# Mutating a nanobody against an Actinomycetes glycosyltransferase

The target was a glycosyltransferase from Actinomycetes.

Target sequence, possibly a single domain of the protein: MCTSASRAPNRRPATPGAPGWAGYVLTVGGIEPRKGSLDLLEAYALLHTEHPDVRLVIAGGVTLFDYRDYRARWETRAAELGIDPVVLGPVPDDELPALVAAADAFAFPSLKEGFGLAAMEALAAGIPLVVRDLPVLCETFGPAARFAATSKDMADQLGQALTHPDPAMRTTGRDLAVGHTWSQAARRHLDFYRSLS

Starting nanobody, numbered sequentially rather than by an antibody scheme: QVQLVESGGALVQPGGSLRLSCAASGFTSGIVFSRWYRQAPGKEREWVAYILYVGNLTSYEDSVKGRFTISRDDARNTVYLQMNSLKPEDTAVYYCAKRQFGPSGDVKDSWGQGTQVTVSS

All structures and binding effects described here were computed, and none was measured.

## 1. F33M

The first mutation replaced F33, in the binder's CDR1, with methionine. The starting design had no reliable placement on the target, so no contacts could be assigned to the phenylalanine.

The mutation was predicted to be helpful, and this mutant became the working design. The nanobody now took a defined pose, with M33 against target Y24 and A102. A slender, flexible side chain probably fitted this spot more easily than a rigid ring.

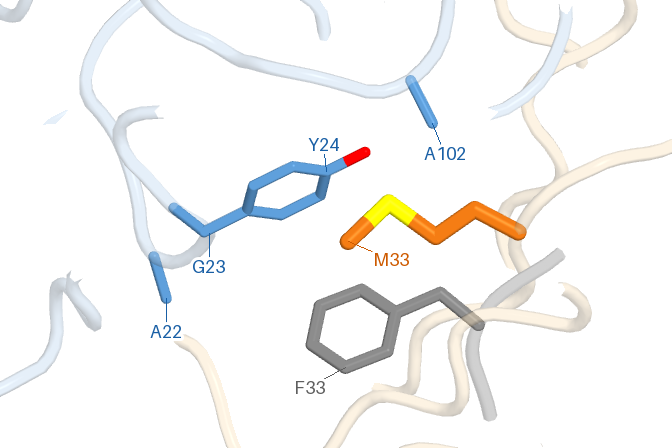
F33M near target A22, G23, Y24 and A102, with the old side chain in gray, the new one in orange and target residues in blue. The close-ups each come from a single predicted structure, whose polar contacts are dashed; the discussion ignores those that don't recur across predictions.

## 2. R99G

Binder R99, in CDR3, formed a salt bridge with target D104, hydrogen-bonded to the backbone of A102 and A103, and rested against A102. It was changed to glycine.

This was predicted to be very harmful, and the mutant had no dependable pose. Arginine can donate hydrogen bonds to backbone carbonyls from the end of a long arm. Glycine has no side chain, so the mutation likely removed an anchor.

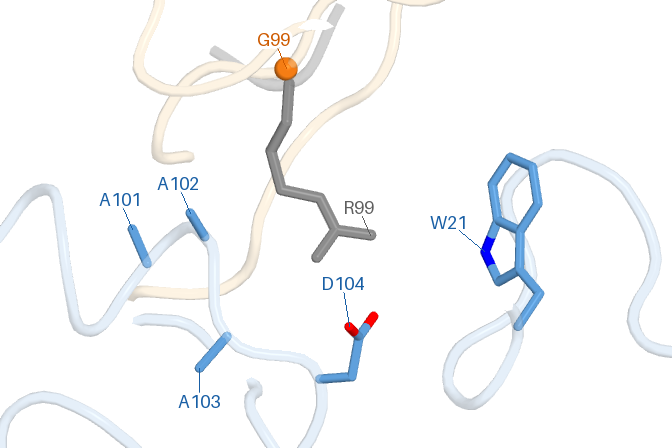
R99G overlaid on the working design's pose, with target W21 and A101 to D104.

## 3. L52Y

In the binder's CDR2, L52 lay against target Y24. This mutant put a tyrosine in its place.

The prediction was strongly harmful, and the nanobody could no longer be placed with confidence. Aromatic rings often pack well together, but only when there is room for them. The space beside target Y24 may have been too tight for a longer, rigid side chain with a polar tip.

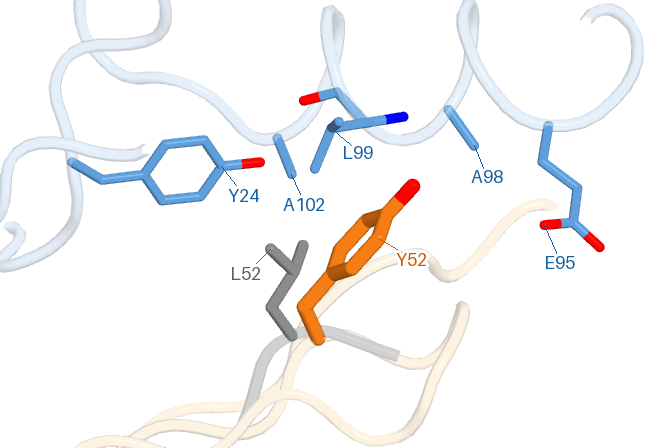
L52Y among target Y24, E95, A98, L99 and A102.

## 4. V32I+R35T

Two CDR1 residues changed together. Binder V32 had contacted target A98 and A102, while binder R35 had made a salt bridge with target D104 and a hydrogen bond to the backbone of A22.

The pair was predicted to be harmful. I32 kept the valine's partners, but T35 only grazed target A22 and had no link to D104. Binder M33 also lost target Y24, and binder Y50 lost its packing and hydrogen bond with target G23. Losing the arginine's reach and charge seemed the likelier cause, although this mutant alone could not separate the mutations.

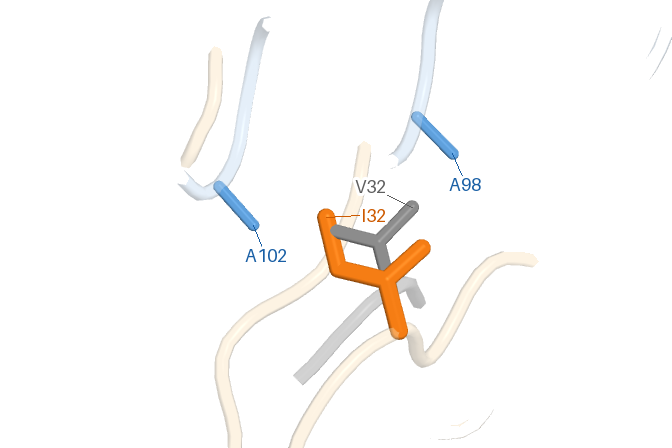
The V32I mutation beside target A98 and A102.

## 5. F101Y

The ring of binder F101, in CDR3, sat on P97 and A101 of a target helix. Mutation to tyrosine added a hydroxyl to it.

The addition was predicted to be harmless but brought no gain, so F101 stayed. Y101 covered the same target residues, which suggested that the ring did the packing and the hydroxyl mattered little.

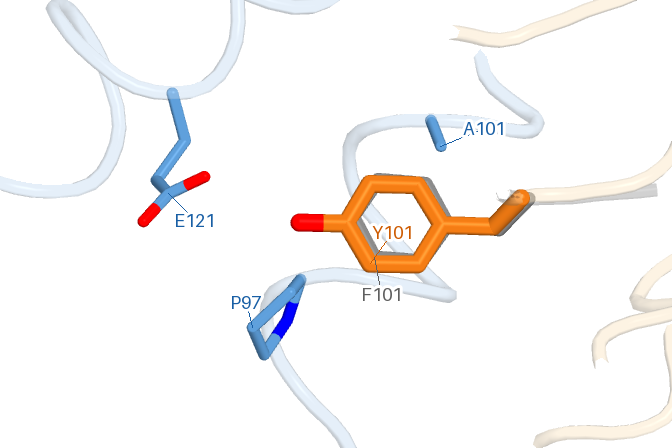
F101Y with target P97, A101 and E121.

## 6. M33Q+R99Q

Glutamine replaced both binder M33, which touched target Y24 and A102, and binder R99, which engaged target D104 and the backbone of A102 and A103.

Together the mutations were predicted to be very harmful, leaving no trustworthy pose. Glutamine can donate hydrogen bonds, but it is shorter than arginine and uncharged. Given R99G, the change at 99 could have been enough to explain the result, and the share due to M33Q remained unknown.

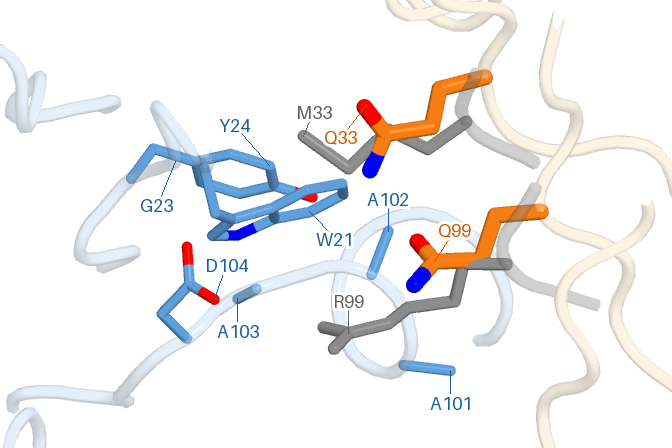
M33Q+R99Q with target W21, G23, Y24 and A101 to D104.

## 7. S59N+R99L

Binder S59, in CDR2, only brushed target R55, and it became asparagine. Binder R99, with its polar links to target A102, A103 and D104, became leucine.

This combination was also predicted to be severely harmful, and no clear binding arrangement emerged. Leucine offers hydrocarbon surface, but its side chain cannot form arginine's hydrogen bonds or salt bridge. That loss was a plausible cause, though S59N may have contributed.

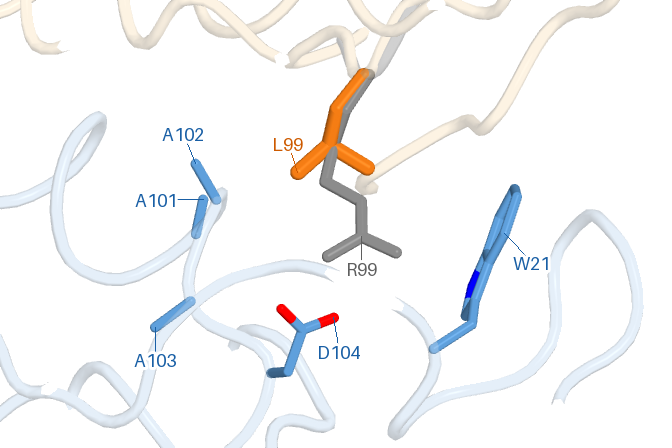
R99L overlaid on the working design's pose, near target W21 and A101 to D104.

## 8. S59L

Here binder S59 was mutated alone, placing leucine where serine had made glancing contact with target R55.

Leucine was predicted to be harmful, and the pose became uncertain. So faint an original contact did not explain the result. One possibility was that a bulky nonpolar group sat poorly next to the target's charged arginine, where a small polar one had fitted.

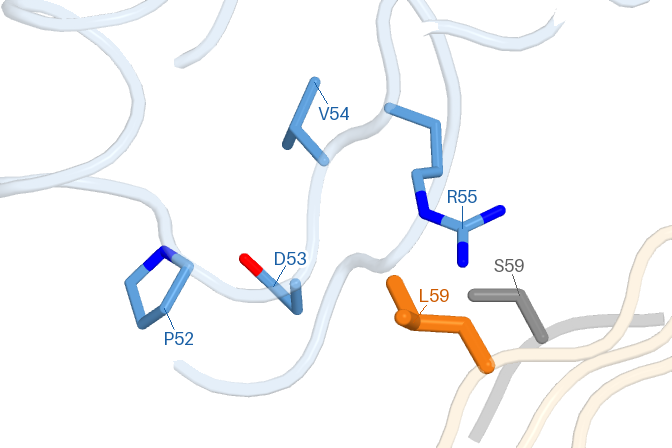
S59L beside target P52, D53, V54 and R55.

## 9. Y50L+L57N

Both mutations fell in CDR2. Binder Y50 had lain over target loop residues A22 and G23 and hydrogen-bonded to the G23 backbone, while binder L57 had touched target V86.

The pair was predicted to be harmless, with no advantage, and was not kept. The pose shifted, leaving L50 scarcely in contact with target G23 and N57 against target V86 and L88. Binder V54 gained packing with target V91, as did binder S59 with target R55. In exchange, binder V32 left target A98, binder R35 lost its salt bridge to D104, and binder R99 lost its hydrogen bond to A103. The gains and losses apparently cancelled.

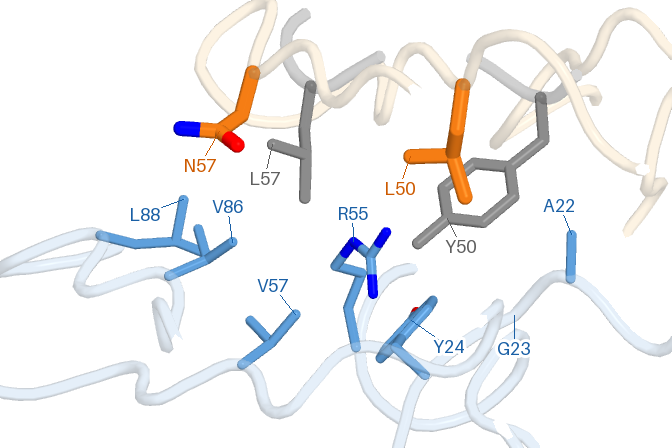
Y50L+L57N with target A22, G23, Y24, R55, V57, V86 and L88.

## 10. Y50I+V107I

Isoleucine replaced binder Y50, the partner of target A22 and G23, and binder V107, a CDR3 residue that leaned on target A101.

The predicted effect was harmful, and the mutant lacked a well-defined pose. Isoleucine could not supply the tyrosine's hydrogen bond, and perhaps nothing compensated as it seemed to in the previous mutant. Extra bulk at 107 could also have been responsible.

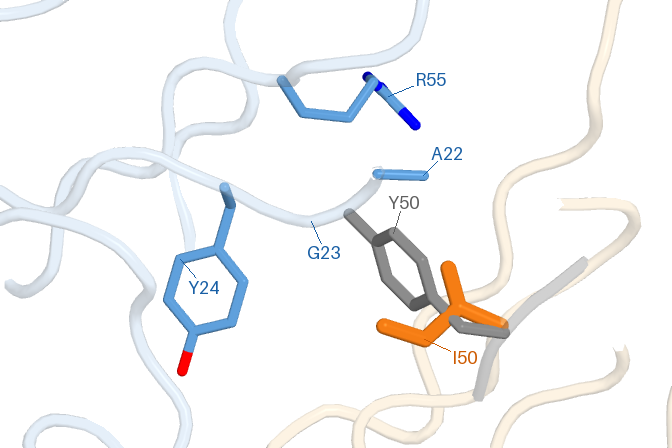
Y50I overlaid on the working design's pose, with target A22, G23, Y24 and R55.

## 11. L57I+S59Q

This mutant altered binder L57, which contacted target V86, and binder S59, which lay just within reach of target R55.

These mutations were predicted to be harmful. Locally the interface looked richer, since I57 touched target V86 and L88, and Q59 both packed against and hydrogen-bonded to target R55. However, binder R99 lost its hydrogen bond to the target A103 backbone. The new CDR2 contacts may have come at the cost of CDR3 seating, though neither mutation could be singled out.

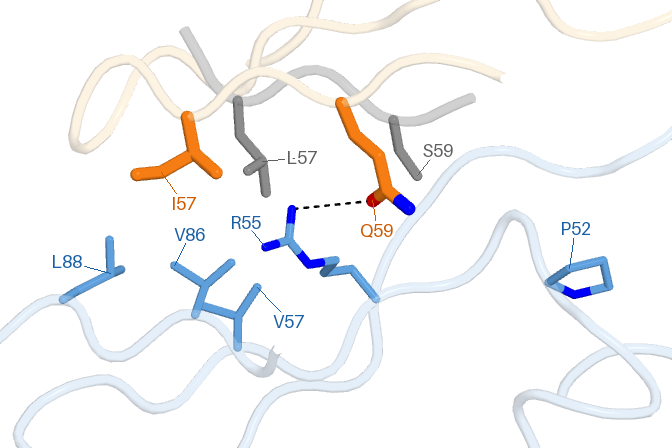
L57I+S59Q near target P52, R55, V57, V86 and L88.

## 12. R99E

Glutamate was substituted for binder R99, the partner of target D104 and of the backbone at A102 and A103.

The charge reversal was predicted to be highly harmful, and no credible pose remained. A carboxylate cannot donate hydrogen bonds to backbone carbonyls and would be expected to repel target D104. Along with the glycine, glutamine and leucine mutants, this pointed to a need for arginine's long, positive, hydrogen-donating side chain.

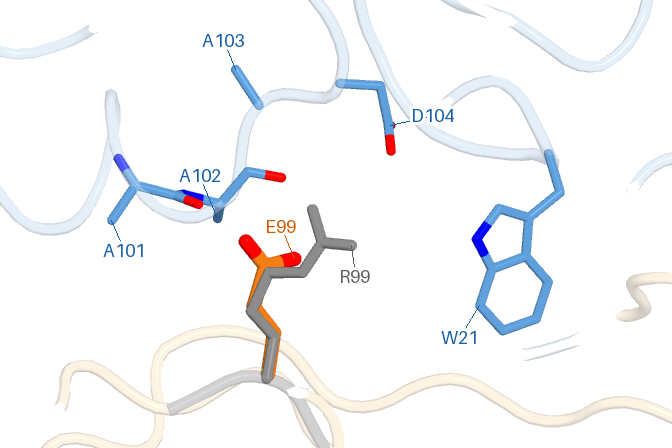
R99E overlaid on the working design's pose, beside target W21 and A101 to D104.

## 13. V32I

The V32I mutation was now made by itself, slightly enlarging the binder side chain that met target A98 and A102.

On its own it was predicted to be harmless. I32 kept those contacts and also reached target A101, but without benefit, so valine was retained. This result supported the inference that R35T had done the damage in mutant 4.

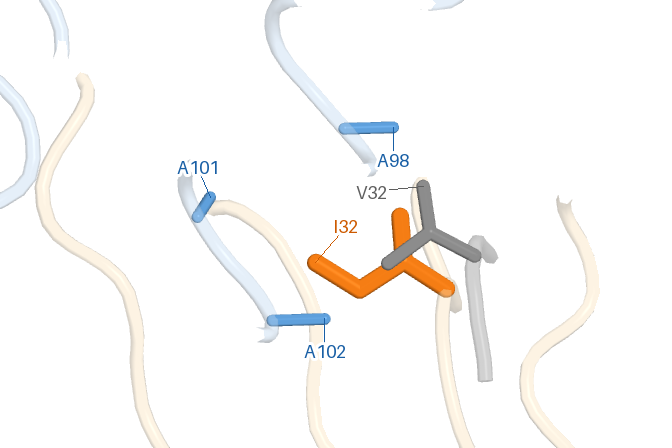
V32I with target A98, A101 and A102.

## 14. L52V+G105I

Binder L52, lying against target Y24, was shortened to valine. In CDR3, binder G105, which skimmed target A124 and A125, became isoleucine.

The combination was predicted to be very helpful, and both mutations joined M33 in the working design. V52 still touched target Y24, while I105 had no consistent target contact. Elsewhere, binder V32 gained target A101, binder F101 gained target A125, and binder R99 added a hydrogen bond to the A101 backbone. Packing was lost between binder M33 and target Y24, and between binder R99 and target A102.

A smaller residue at 52 may have let the nanobody settle better against the target helix, consistent with the poor result for tyrosine. Replacing glycine may also have stiffened CDR3. Neither mutation was tested alone, so the credit belonged to the pair.

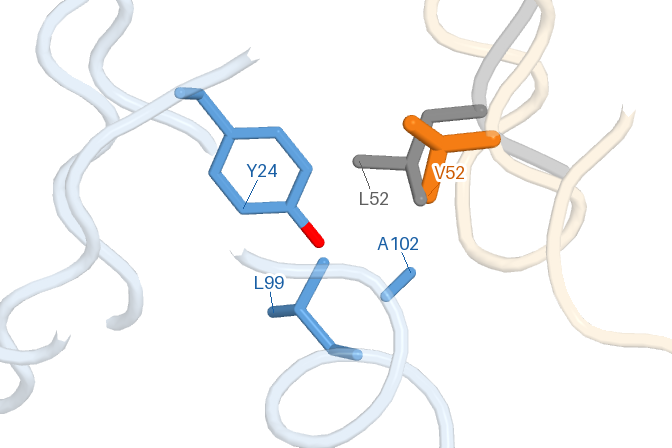
The L52V mutation beside target Y24, L99 and A102.

## 15. D106E

Binder D106, in CDR3, lay against target R174 and formed a salt bridge with it. Glutamate lengthened the side chain by one carbon.

The longer acid was predicted to be harmless but no better, and it was not carried forward. Although the pose moved, E106 kept both the packing and the salt bridge. This part of the interface seemed able to accommodate either length.

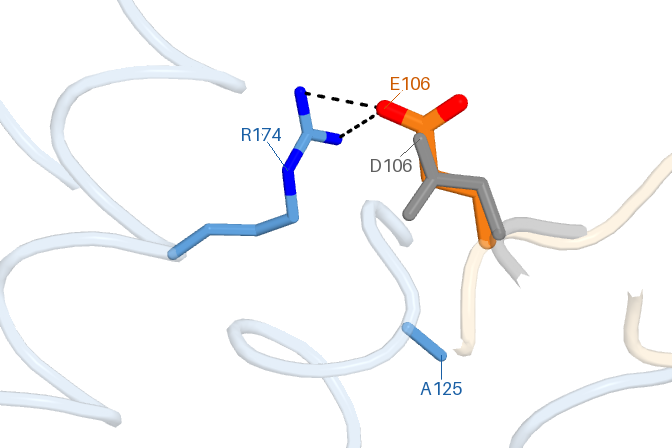
D106E with target A125 and R174.

## 16. M33K

In the working design, binder M33 now rested on target A102 alone. It was mutated to lysine.

Lysine was predicted to be helpful, and this mutant became the working design. K33 preserved the packing against target A102, hydrogen-bonded to its backbone and formed a salt bridge with target D104. Binder framework residue W47 also gained a hydrogen bond to target D53. Lysine probably kept the slim, flexible shape of methionine while adding a positive tip suited to the nearby carbonyl and carboxylate.

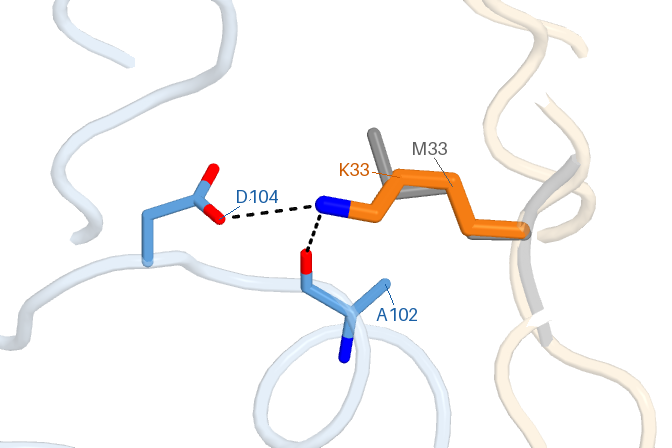
M33K beside target A102 and D104.

## 17. Y50F

Binder Y50 still covered target A22 and G23 and hydrogen-bonded to the G23 backbone. Phenylalanine kept the ring without the hydroxyl.

This change was predicted to be harmful. The pose shifted, and F50 touched target G23 but lost the hydrogen bond and the contact with A22. The hydroxyl likely helped hold the nanobody against this loop. Mutant 9 had tolerated its absence, but with a second mutation and new contacts elsewhere.

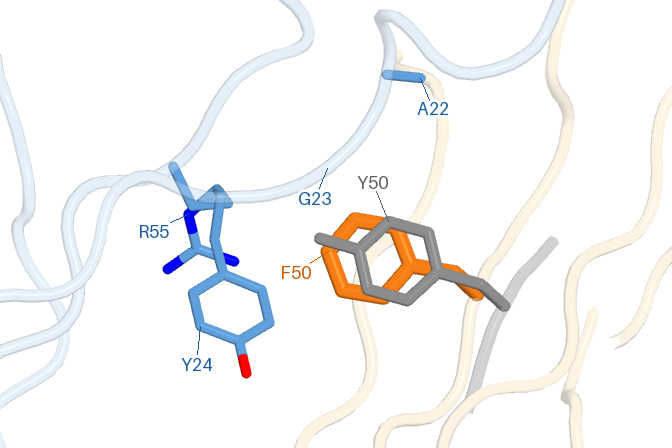
Y50F near target A22, G23, Y24 and R55.

## 18. D106P

By this stage, binder D106 formed salt bridges with target R170 and R174. It was replaced with proline.

The replacement was predicted to be harmless, with no improvement, so aspartate stayed. P106 lay against target R174 but could form no salt bridge. The contacts did not explain the even result. Perhaps the charge pairs contributed little, or proline's rigidity offset their loss.

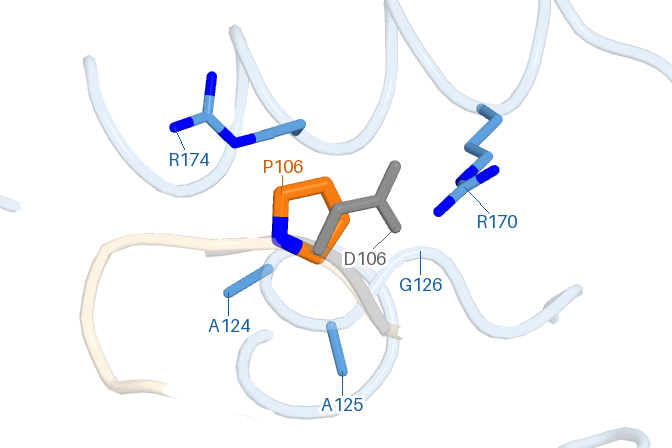
D106P with target A124, A125, G126, R170 and R174.

## The resulting design and what the target favored

The best design overall was mutant 16, which carried F33K+L52V+G105I relative to the start. It was predicted to be far better than the starting nanobody, and its interface was modelled with confidence.

Final sequence: QVQLVESGGALVQPGGSLRLSCAASGFTSGIVKSRWYRQAPGKEREWVAYIVYVGNLTSYEDSVKGRFTISRDDARNTVYLQMNSLKPEDTAVYYCAKRQFGPSIDVKDSWGQGTQVTVSS

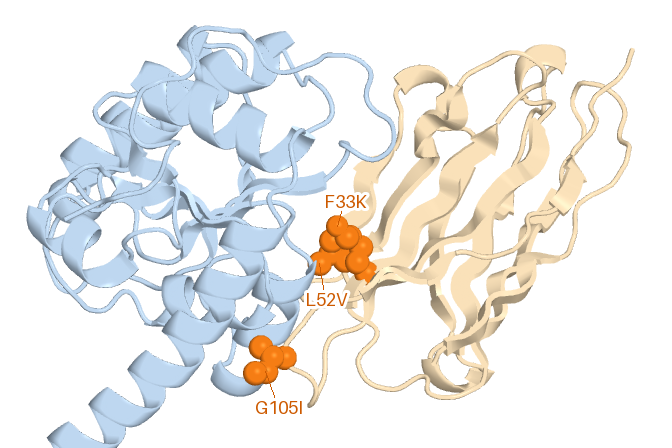
The whole final complex, with the target in pale blue, the binder in pale orange and the side chains that differ from the start as orange spheres.

The predictions favored long, positive binder side chains around target A101 to D104. In the final model, binder K33 paired with target D104 and the A102 backbone, while binder R99 hydrogen-bonded to the backbone of A101 and A103. Every mutant lacking R99 fared far worse, and binder R35 also appeared worth keeping.

Around this polar center, the target's alanine-rich surface favored nonpolar partners. Binder V32, V54 and F101 covered the helical stretch from target E95 to A102, and binder V52 met target Y24. Binder I105 reached target A124 in the final model, while binder V107 touched target A101, A125 and I127 and added hydrogen bonds through its backbone. At the target A22 and G23 loop, the predictions preferred tyrosine to phenylalanine at binder position 50.

Some binder positions allowed a choice: valine or isoleucine at 32, phenylalanine or tyrosine at 101, and aspartate, glutamate or proline at 106. The predictions argued against replacing binder R99 or R35, putting a large ring at 52, enlarging S59, or removing the Y50 hydroxyl without compensating contacts.